Mutating an antibody Fv against dihydroorotate dehydrogenase

The surface this Fv covered was made of a few strands, a loop and one side of a helix, with aliphatic and aromatic side chains lying among polar and charged ones. The target was dihydroorotate dehydrogenase, or possibly just one domain of it. All structures and effects on binding here were computed, and none has been checked by experiment.

Target sequence: MVEYEYQQLYLPRGMSRNAVRQLLTAHAEYGHWELVRLRLYADGSRRVWLRRKIIRVKRTLQANRV

Starting Fv: VH: EVQLVESGGGLVQPGGSLRLSCAASGYIFRLYTMNWVRQAPGKGLEWVGRIYPFAGFTQYSGKFKGRFTISADTSKNTAYLQMNSLRAEDTAVYYCARTSILTNDFTMVWGQGTLVTVSS VL: DIQMTQSPSSLSASVGDRVTITCRSSQSISYSDGYYYLEWYQQKPGKAPKLLIYKASSLKSGVPSRFSGSGSGTDFTLTISSLQPEDFATYYCFQHNPDTSTFGQGTKVEIK

The two are predicted to dock like this:
Amino acid sequence: MVEYEYQQLYLPRGMSRNAVRQLLTAHAEYGHWELVRLRLYADGSRRVWLRRKIIRVKRTLQANRV
Amino acid sequence: EVQLVESGGGLVQPGGSLRLSCAASGYIFRLYTMNWVRQAPGKGLEWVGRIYPFAGFTQYSGKFKGRFTISADTSKNTAYLQMNSLRAEDTAVYYCARTSILTNDFTMVWGQGTLVTVSS
Amino acid sequence: DIQMTQSPSSLSASVGDRVTITCRSSQSISYSDGYYYLEWYQQKPGKAPKLLIYKASSLKSGVPSRFSGSGSGTDFTLTISSLQPEDFATYYCFQHNPDTSTFGQGTKVEIK
Repeated sequence: MVEYEYQQLYLPRGMSRNAVRQLLTAHAEYGHWELVRLRLYADGSRRVWLRRKIIRVKRTLQANRV
Repeated sequence: EVQLVESGGGLVQPGGSLRLSCAASGYIFRLYTMNWVRQAPGKGLEWVGRIYPFAGFTQYSGKFKGRFTISADTSKNTAYLQMNSLRAEDTAVYYCARTSILTNDFTMVWGQGTLVTVSS
Repeated sequence: DIQMTQSPSSLSASVGDRVTITCRSSQSISYSDGYYYLEWYQQKPGKAPKLLIYKASSLKSGVPSRFSGSGSGTDFTLTISSLQPEDFATYYCFQHNPDTSTFGQGTKVEIK
């Protein structure tokens, strides 16, 4: 089963497209975030929606019975 | 855990220059912003500027633009504040403070501060 | 830059008092997403500031519920409903604008 967690970034106006790309690349590389949507507002600021898969690691209980 | 350690403060004469460092640890440096904030003795807090280390993008208070430059070295997890043409009124404790760029995470982490004294 | 003006600059109060501090911006600080990125900080002597309120009215986790924030547009308020001994400190508003950020000049809350 694939579950996602969601996050948002708020980026100031004046940030170049290249700077935004570098930020997204860093979040993908280090946080496994993927882009869902990017909105550019009239004032030049941006809001970015990200998601990533929730990886649930099941731990087998250690032998604990006699 | 997250630690920020400022260094490089000291006594400098008017017109001089000084570079402050903010060594960061305990988190992925390029995913957060780093702010510089100062506080003169007995006075309030004053935002100097910030950097987004992932792209070197900087923002400054208009009061300091042109005299102070913020930079970062992501290989050293360190932010810098280069201060030029220093004046007596620049005497303050200088803090670095990390903030998240996530819209619902305003957890700010502060360093201990480093004192800069500008006096003849 | 956006200027943030706090009122009063200082006040004296007793434990149990209701304290109200205001912060006024020189222009509207609403973002295009409809939120006010205005924060309230508490600072004690020799210590780094501590976040109390973010987004004008949201209480930071672990901060006592006697602290509350309100306001919109250019006028914002921090309220301490019943002052406690540990609340004697200096309080700052801080606006987090897309281009710049600005602290208010501070409000010192002293014991009467």

Numbering runs sequentially along each chain, with no antibody scheme. Binder residues are marked VH or VL. Each variant was made from and compared with the parent, meaning the best design up to that point.

1. The variant VH Y52M + VL Y37E was classed as affinity-reducing in the prediction. VH Y52, in CDR-H2, had rested against P12 and M15 in the target's loop, and methionine kept both partners. VL position 37, in CDR-L1, only traded a glancing contact with target R47 for one with target Y10, while VH T103 lost contact with target L9. A flexible methionine may have supported the loop less well than a flat ring, but either mutation could have been responsible. Neither was kept.

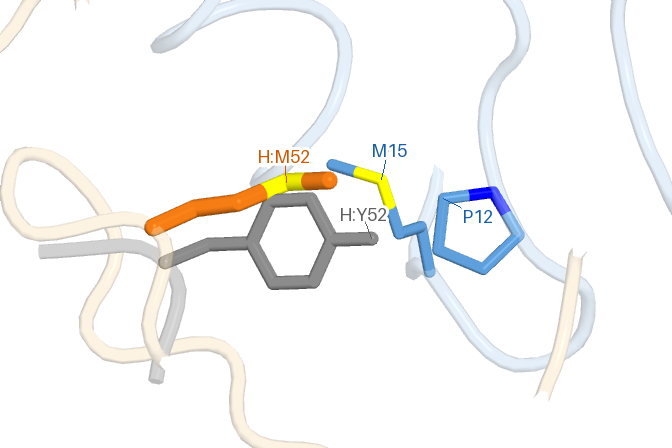
VH Y52M beside target P12 and M15, with the old side chain in gray, the new one in orange and target residues in blue. Dashes in these pictures mark polar contacts in a single prediction; the text counts only contacts that most of the models share.

2. What VH F54L did, basically, was boost predicted binding. The CDR-H2 phenylalanine had touched target M15 and the helix residues Q22 and L23. Leucine kept the helix contacts and let go of M15, while VH N104 gained contact with target Q7, including a hydrogen bond involving backbone. Perhaps the smaller hydrophobic side chain let CDR-H3 settle closer to the target strand. This variant became the parent.

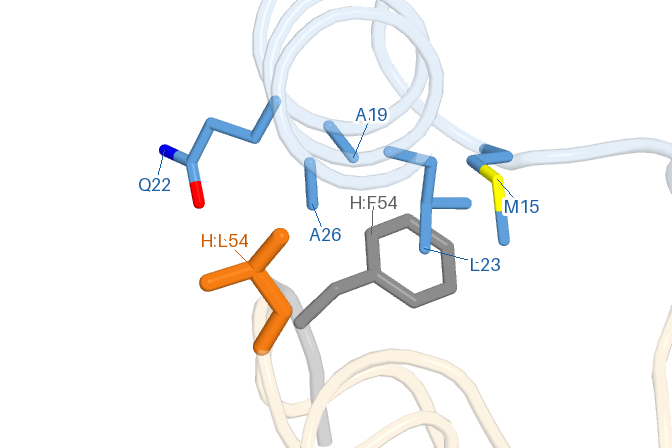
VH F54L with target M15, A19, Q22, L23 and A26.

3. Given VL S32E + VL D99Y, modeled binding dropped. In CDR-L1, serine had only grazed target Y41 and R47, whereas glutamate lay against Y41 and hydrogen-bonded to it. In CDR-L3, aspartate had hydrogen-bonded to the backbone of target R13; tyrosine leaned on R13 and bonded to target D43 instead. Losing the backbone bond may have outweighed the new contacts, though the two mutations could not be separated. The parent stayed.

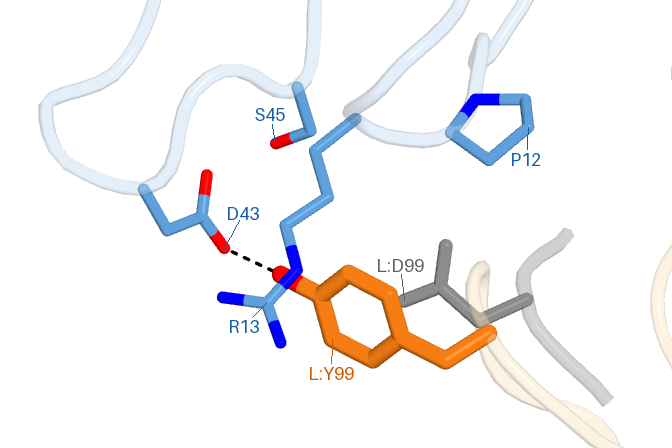
VL D99Y with target P12, R13, D43 and S45.

4. Predicted binding after VL Y31K was essentially unchanged. The CDR-L1 tyrosine had lain against target Y10, and lysine found no stable partner. Elsewhere, VH T103 picked up a hydrogen bond to target Q7. Either the aromatic contact was worth little or the new bond made up for it. The mutation was not carried forward.

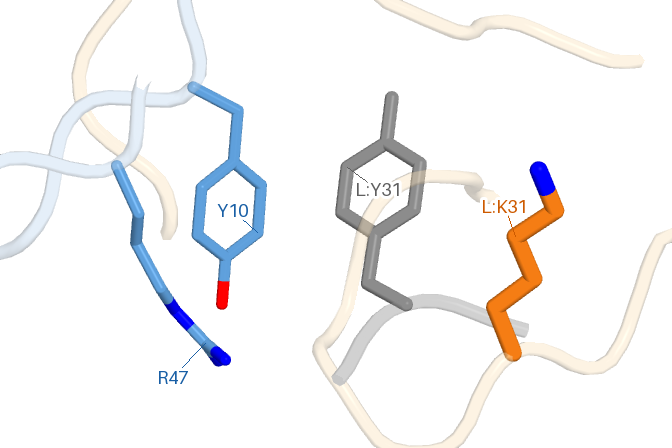
VL Y31K with target Y10 and R47.

5. With VH L102N, the modeled association improved. This CDR-H3 leucine had reached target Q7, L9, H27 and W33. Asparagine touched just Q7, but hydrogen-bonded to it, and neighboring VH I101 gained a backbone-to-backbone hydrogen bond with target Y10. Some contacts went: VH L54 with target L23, VH I101 with target H27, and VH T103 with target Q8. A plausible reading is that shedding the bulky leucine let the loop pair better with the target strand. This became the new parent.

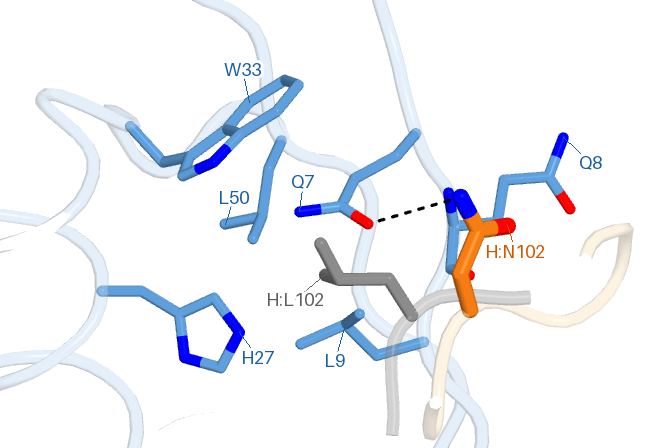
VH L102N with target Q7, Q8, L9, H27 and W33.

6. Upon VH N102G + VL P98L, the complex was predicted to form about as readily. Glycine gave up the hydrogen bond to target Q7 and only brushed Q7, Q8 and L9. In CDR-L3, leucine kept proline's contact with target Y10 and added P12. VH N104 also met target Q7 and VL Y37 met target Y10, while VH T103 left target L9. Small size may have mattered more at VH 102 than the amide, unless the gains masked a loss. The parent was retained.

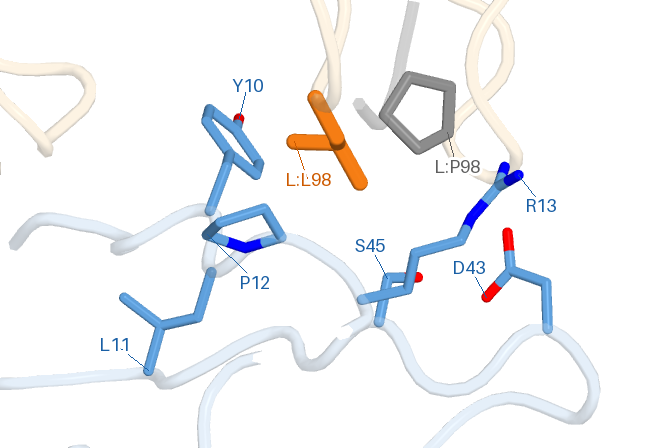
VL P98L with target Y10, L11, P12 and R13.

7. VH L31G + VL S32D came out as strongly affinity-reducing in the model. VH L31, in CDR-H1, had covered A26 and H27 on the target helix, and glycine was left with only a faint contact to H27. At VL 32, aspartate stayed against target Y41 but lost the hydrogen bond that serine made to target D43 in this parent. VH T103 regained target Q8, to no avail. Uncovering the helix and putting a carboxylate near D43 were both plausible costs, and the pair was discarded.

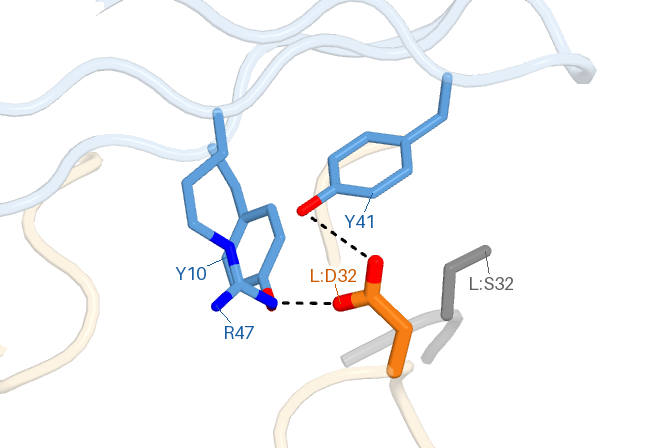
VL S32D with target Y10, Y41 and R47, the old binder overlaid on the new pose.

8. VL P98I basically left predicted binding as it was. Like leucine before it, isoleucine touched target P12 as well as Y10, while VH N102 lost its snug fit against target Q7. Extra hydrophobic bulk here apparently fitted without buying anything, so proline stayed.

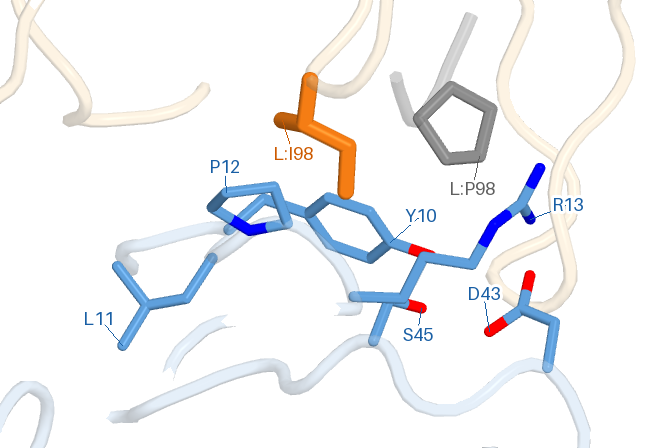
VL P98I with target Y10, L11, P12 and R13.

9. Given VH I101P + VL D99H, computed binding rose. Proline gave up isoleucine's contact with target L23 but kept L9 and the backbone hydrogen bond with Y10. VL D99 had formed a salt bridge with target R13 in this parent; histidine instead hydrogen-bonded to both the side chain and backbone of R13 and also touched P12. VH T103 shifted from target L9 to Q8. Proline may have stiffened CDR-H3 in a shape suited to the strand, and histidine may have gripped the loop more fully, but neither could be credited alone. Both went into the new parent.

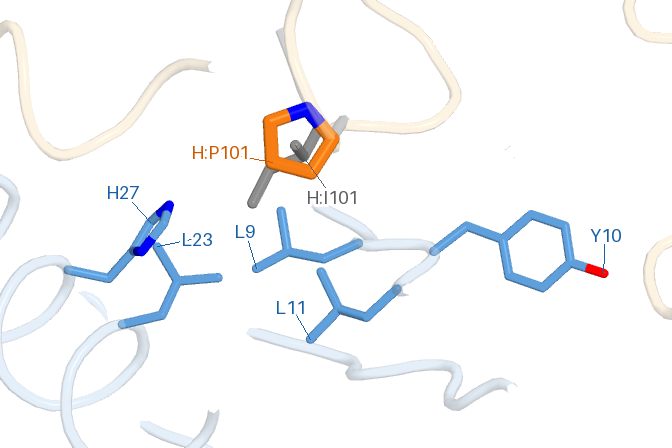
VH I101P with target L9, Y10, L11, L23 and H27.

10. Modeled binding after VH I28V was about level. Both side chains, in CDR-H1, lay against Y30 on the target helix, so the extra carbon of isoleucine seemed dispensable. The parent was unchanged.

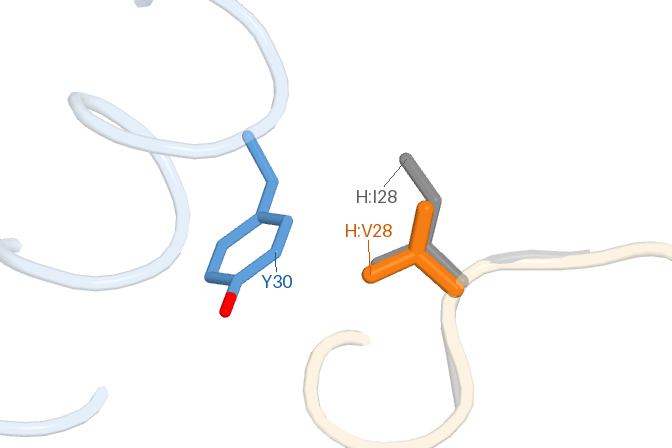
VH I28V beside target Y30.

11. With VH R30E + VH L31D, the predicted association deteriorated. Arginine had touched target A26 and Y30 and hydrogen-bonded to Y30, whereas glutamate merely touched Y30. Aspartate gained a hydrogen bond to target H27 but lost leucine's contact with A26. CDR-H1 thus no longer covered A26, and adjacent carboxylates were probably poor substitutes for nonpolar carbon against this helix. Neither mutation was kept.

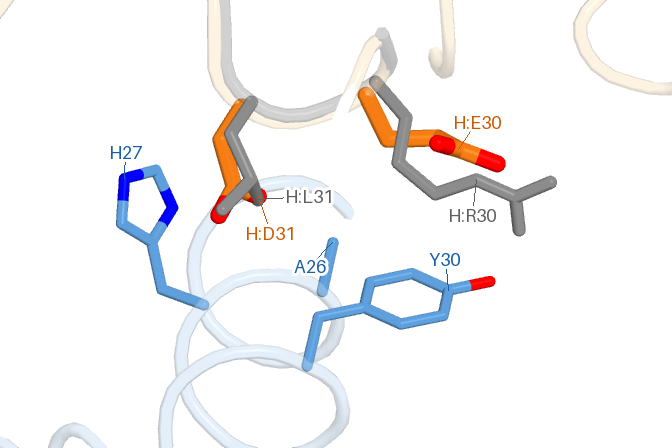
VH R30E and VH L31D with target A26, H27 and Y30.

12. Upon VL S32Y, the modeled complex formed about as readily. In this parent, serine had hydrogen-bonded to target Y10 and R47 and touched Y41. Tyrosine dropped those bonds and lay against Y41 and D43, while VL H99 gained a hydrogen bond to target D43. Serine's partners had varied from model to model, which suggested a loosely held position with room for a ring. Serine was retained.

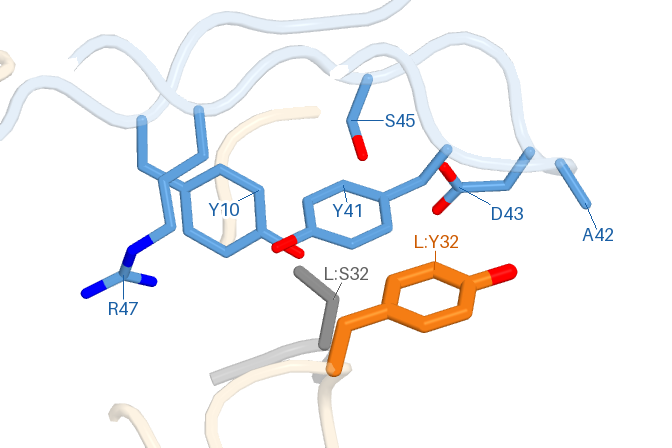
VL S32Y with target Y10, Y41, D43 and R47.

13. VH Y52D was classed as strongly affinity-reducing by the prediction. Tyrosine had been seated on target P12 and M15, while aspartate only skimmed M15 and L23. Since nothing else was mutated, the loss belonged to this position. The likely reason was that a short, charged side chain left a hydrophobic patch uncovered and had no charged partner there. Tyrosine stayed.

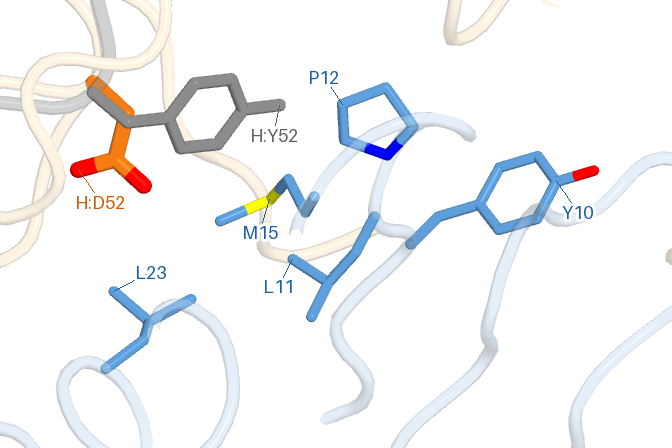
VH Y52D with target P12, M15 and L23.

14. What VH I28T did was leave expected binding about where it was. Threonine touched target Y30 just as isoleucine and valine had. A beta-branched side chain seemed to be enough, even with a hydroxyl on it. The mutation was not adopted.

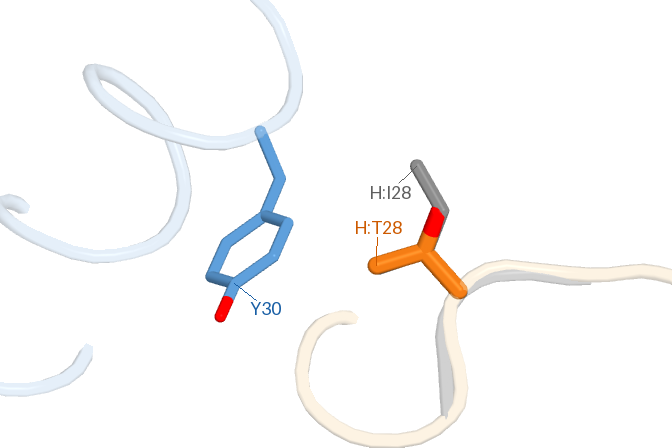
VH I28T beside target Y30.

15. Given VL H99P, predicted binding dropped. Proline still touched target R13 but lost P12 and the hydrogen bonds to R13's side chain and backbone. VH N102 also loosened against target Q7. Proline has no polar side-chain group to offer, and this result, like the earlier tyrosine variant, was consistent with hydrogen bonding to R13 being useful. Histidine was kept.

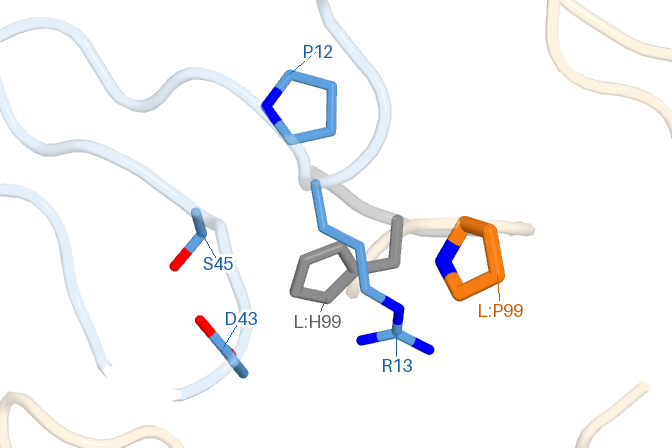
VL H99P with target P12, R13, D43 and S45.

The best design overall was variant 9, carrying VH F54L + VH I101P + VH L102N + VL D99H. Its predicted binding was far better than that of the starting Fv, and its interface was modeled with confidence.

Final Fv: VH: EVQLVESGGGLVQPGGSLRLSCAASGYIFRLYTMNWVRQAPGKGLEWVGRIYPLAGFTQYSGKFKGRFTISADTSKNTAYLQMNSLRAEDTAVYYCARTSPNTNDFTMVWGQGTLVTVSS VL: DIQMTQSPSSLSASVGDRVTITCRSSQSISYSDGYYYLEWYQQKPGKAPKLLIYKASSLKSGVPSRFSGSGSGTDFTLTISSLQPEDFATYYCFQHNPHTSTFGQGTKVEIK

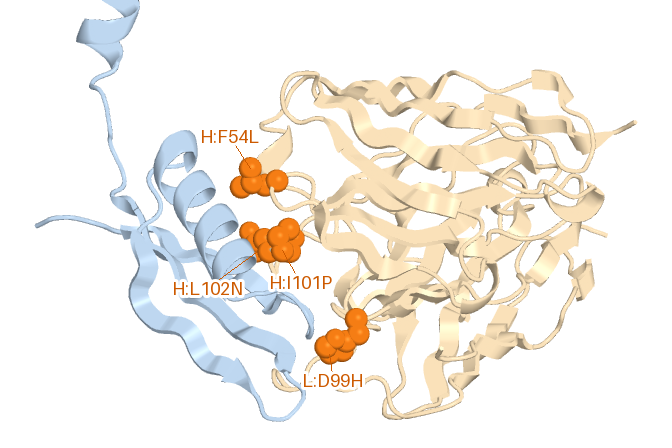
The whole final complex, with the target in pale blue, the binder in pale orange and side chains that differ from the start as orange spheres.

So what did this target want? On its loop, the predictions favored tyrosine at VH 52 over P12 and M15, which VH F57 also covered, and a hydrogen-bonding partner for R13 at VL 99, where histidine served in the best design. Along the target strand from Q7 to Y10, they favored backbone pairing through VH 101 and 103, with a small residue such as asparagine at VH 102 and proline at VH 101, although that proline was tested only alongside VL D99H. On the target helix, they preferred leucine to phenylalanine at VH 54, and VH R30 and L31 left in place over A26, H27 and Y30. VL D33 held a salt bridge with target R47 in both the starting and final models but was never varied.

VH 28, VL 31 and VL 98 tolerated the replacements tried, and VL 32 accepted tyrosine. The clearest things to avoid, by these predictions, were aspartate at VH 52 and proline at VL 99. Acidic residues at VH 30, VH 31, VL 32 or VL 37, and glycine at VH 31, also appeared only in variants predicted to bind worse, though always with a second mutation that could have shared the blame.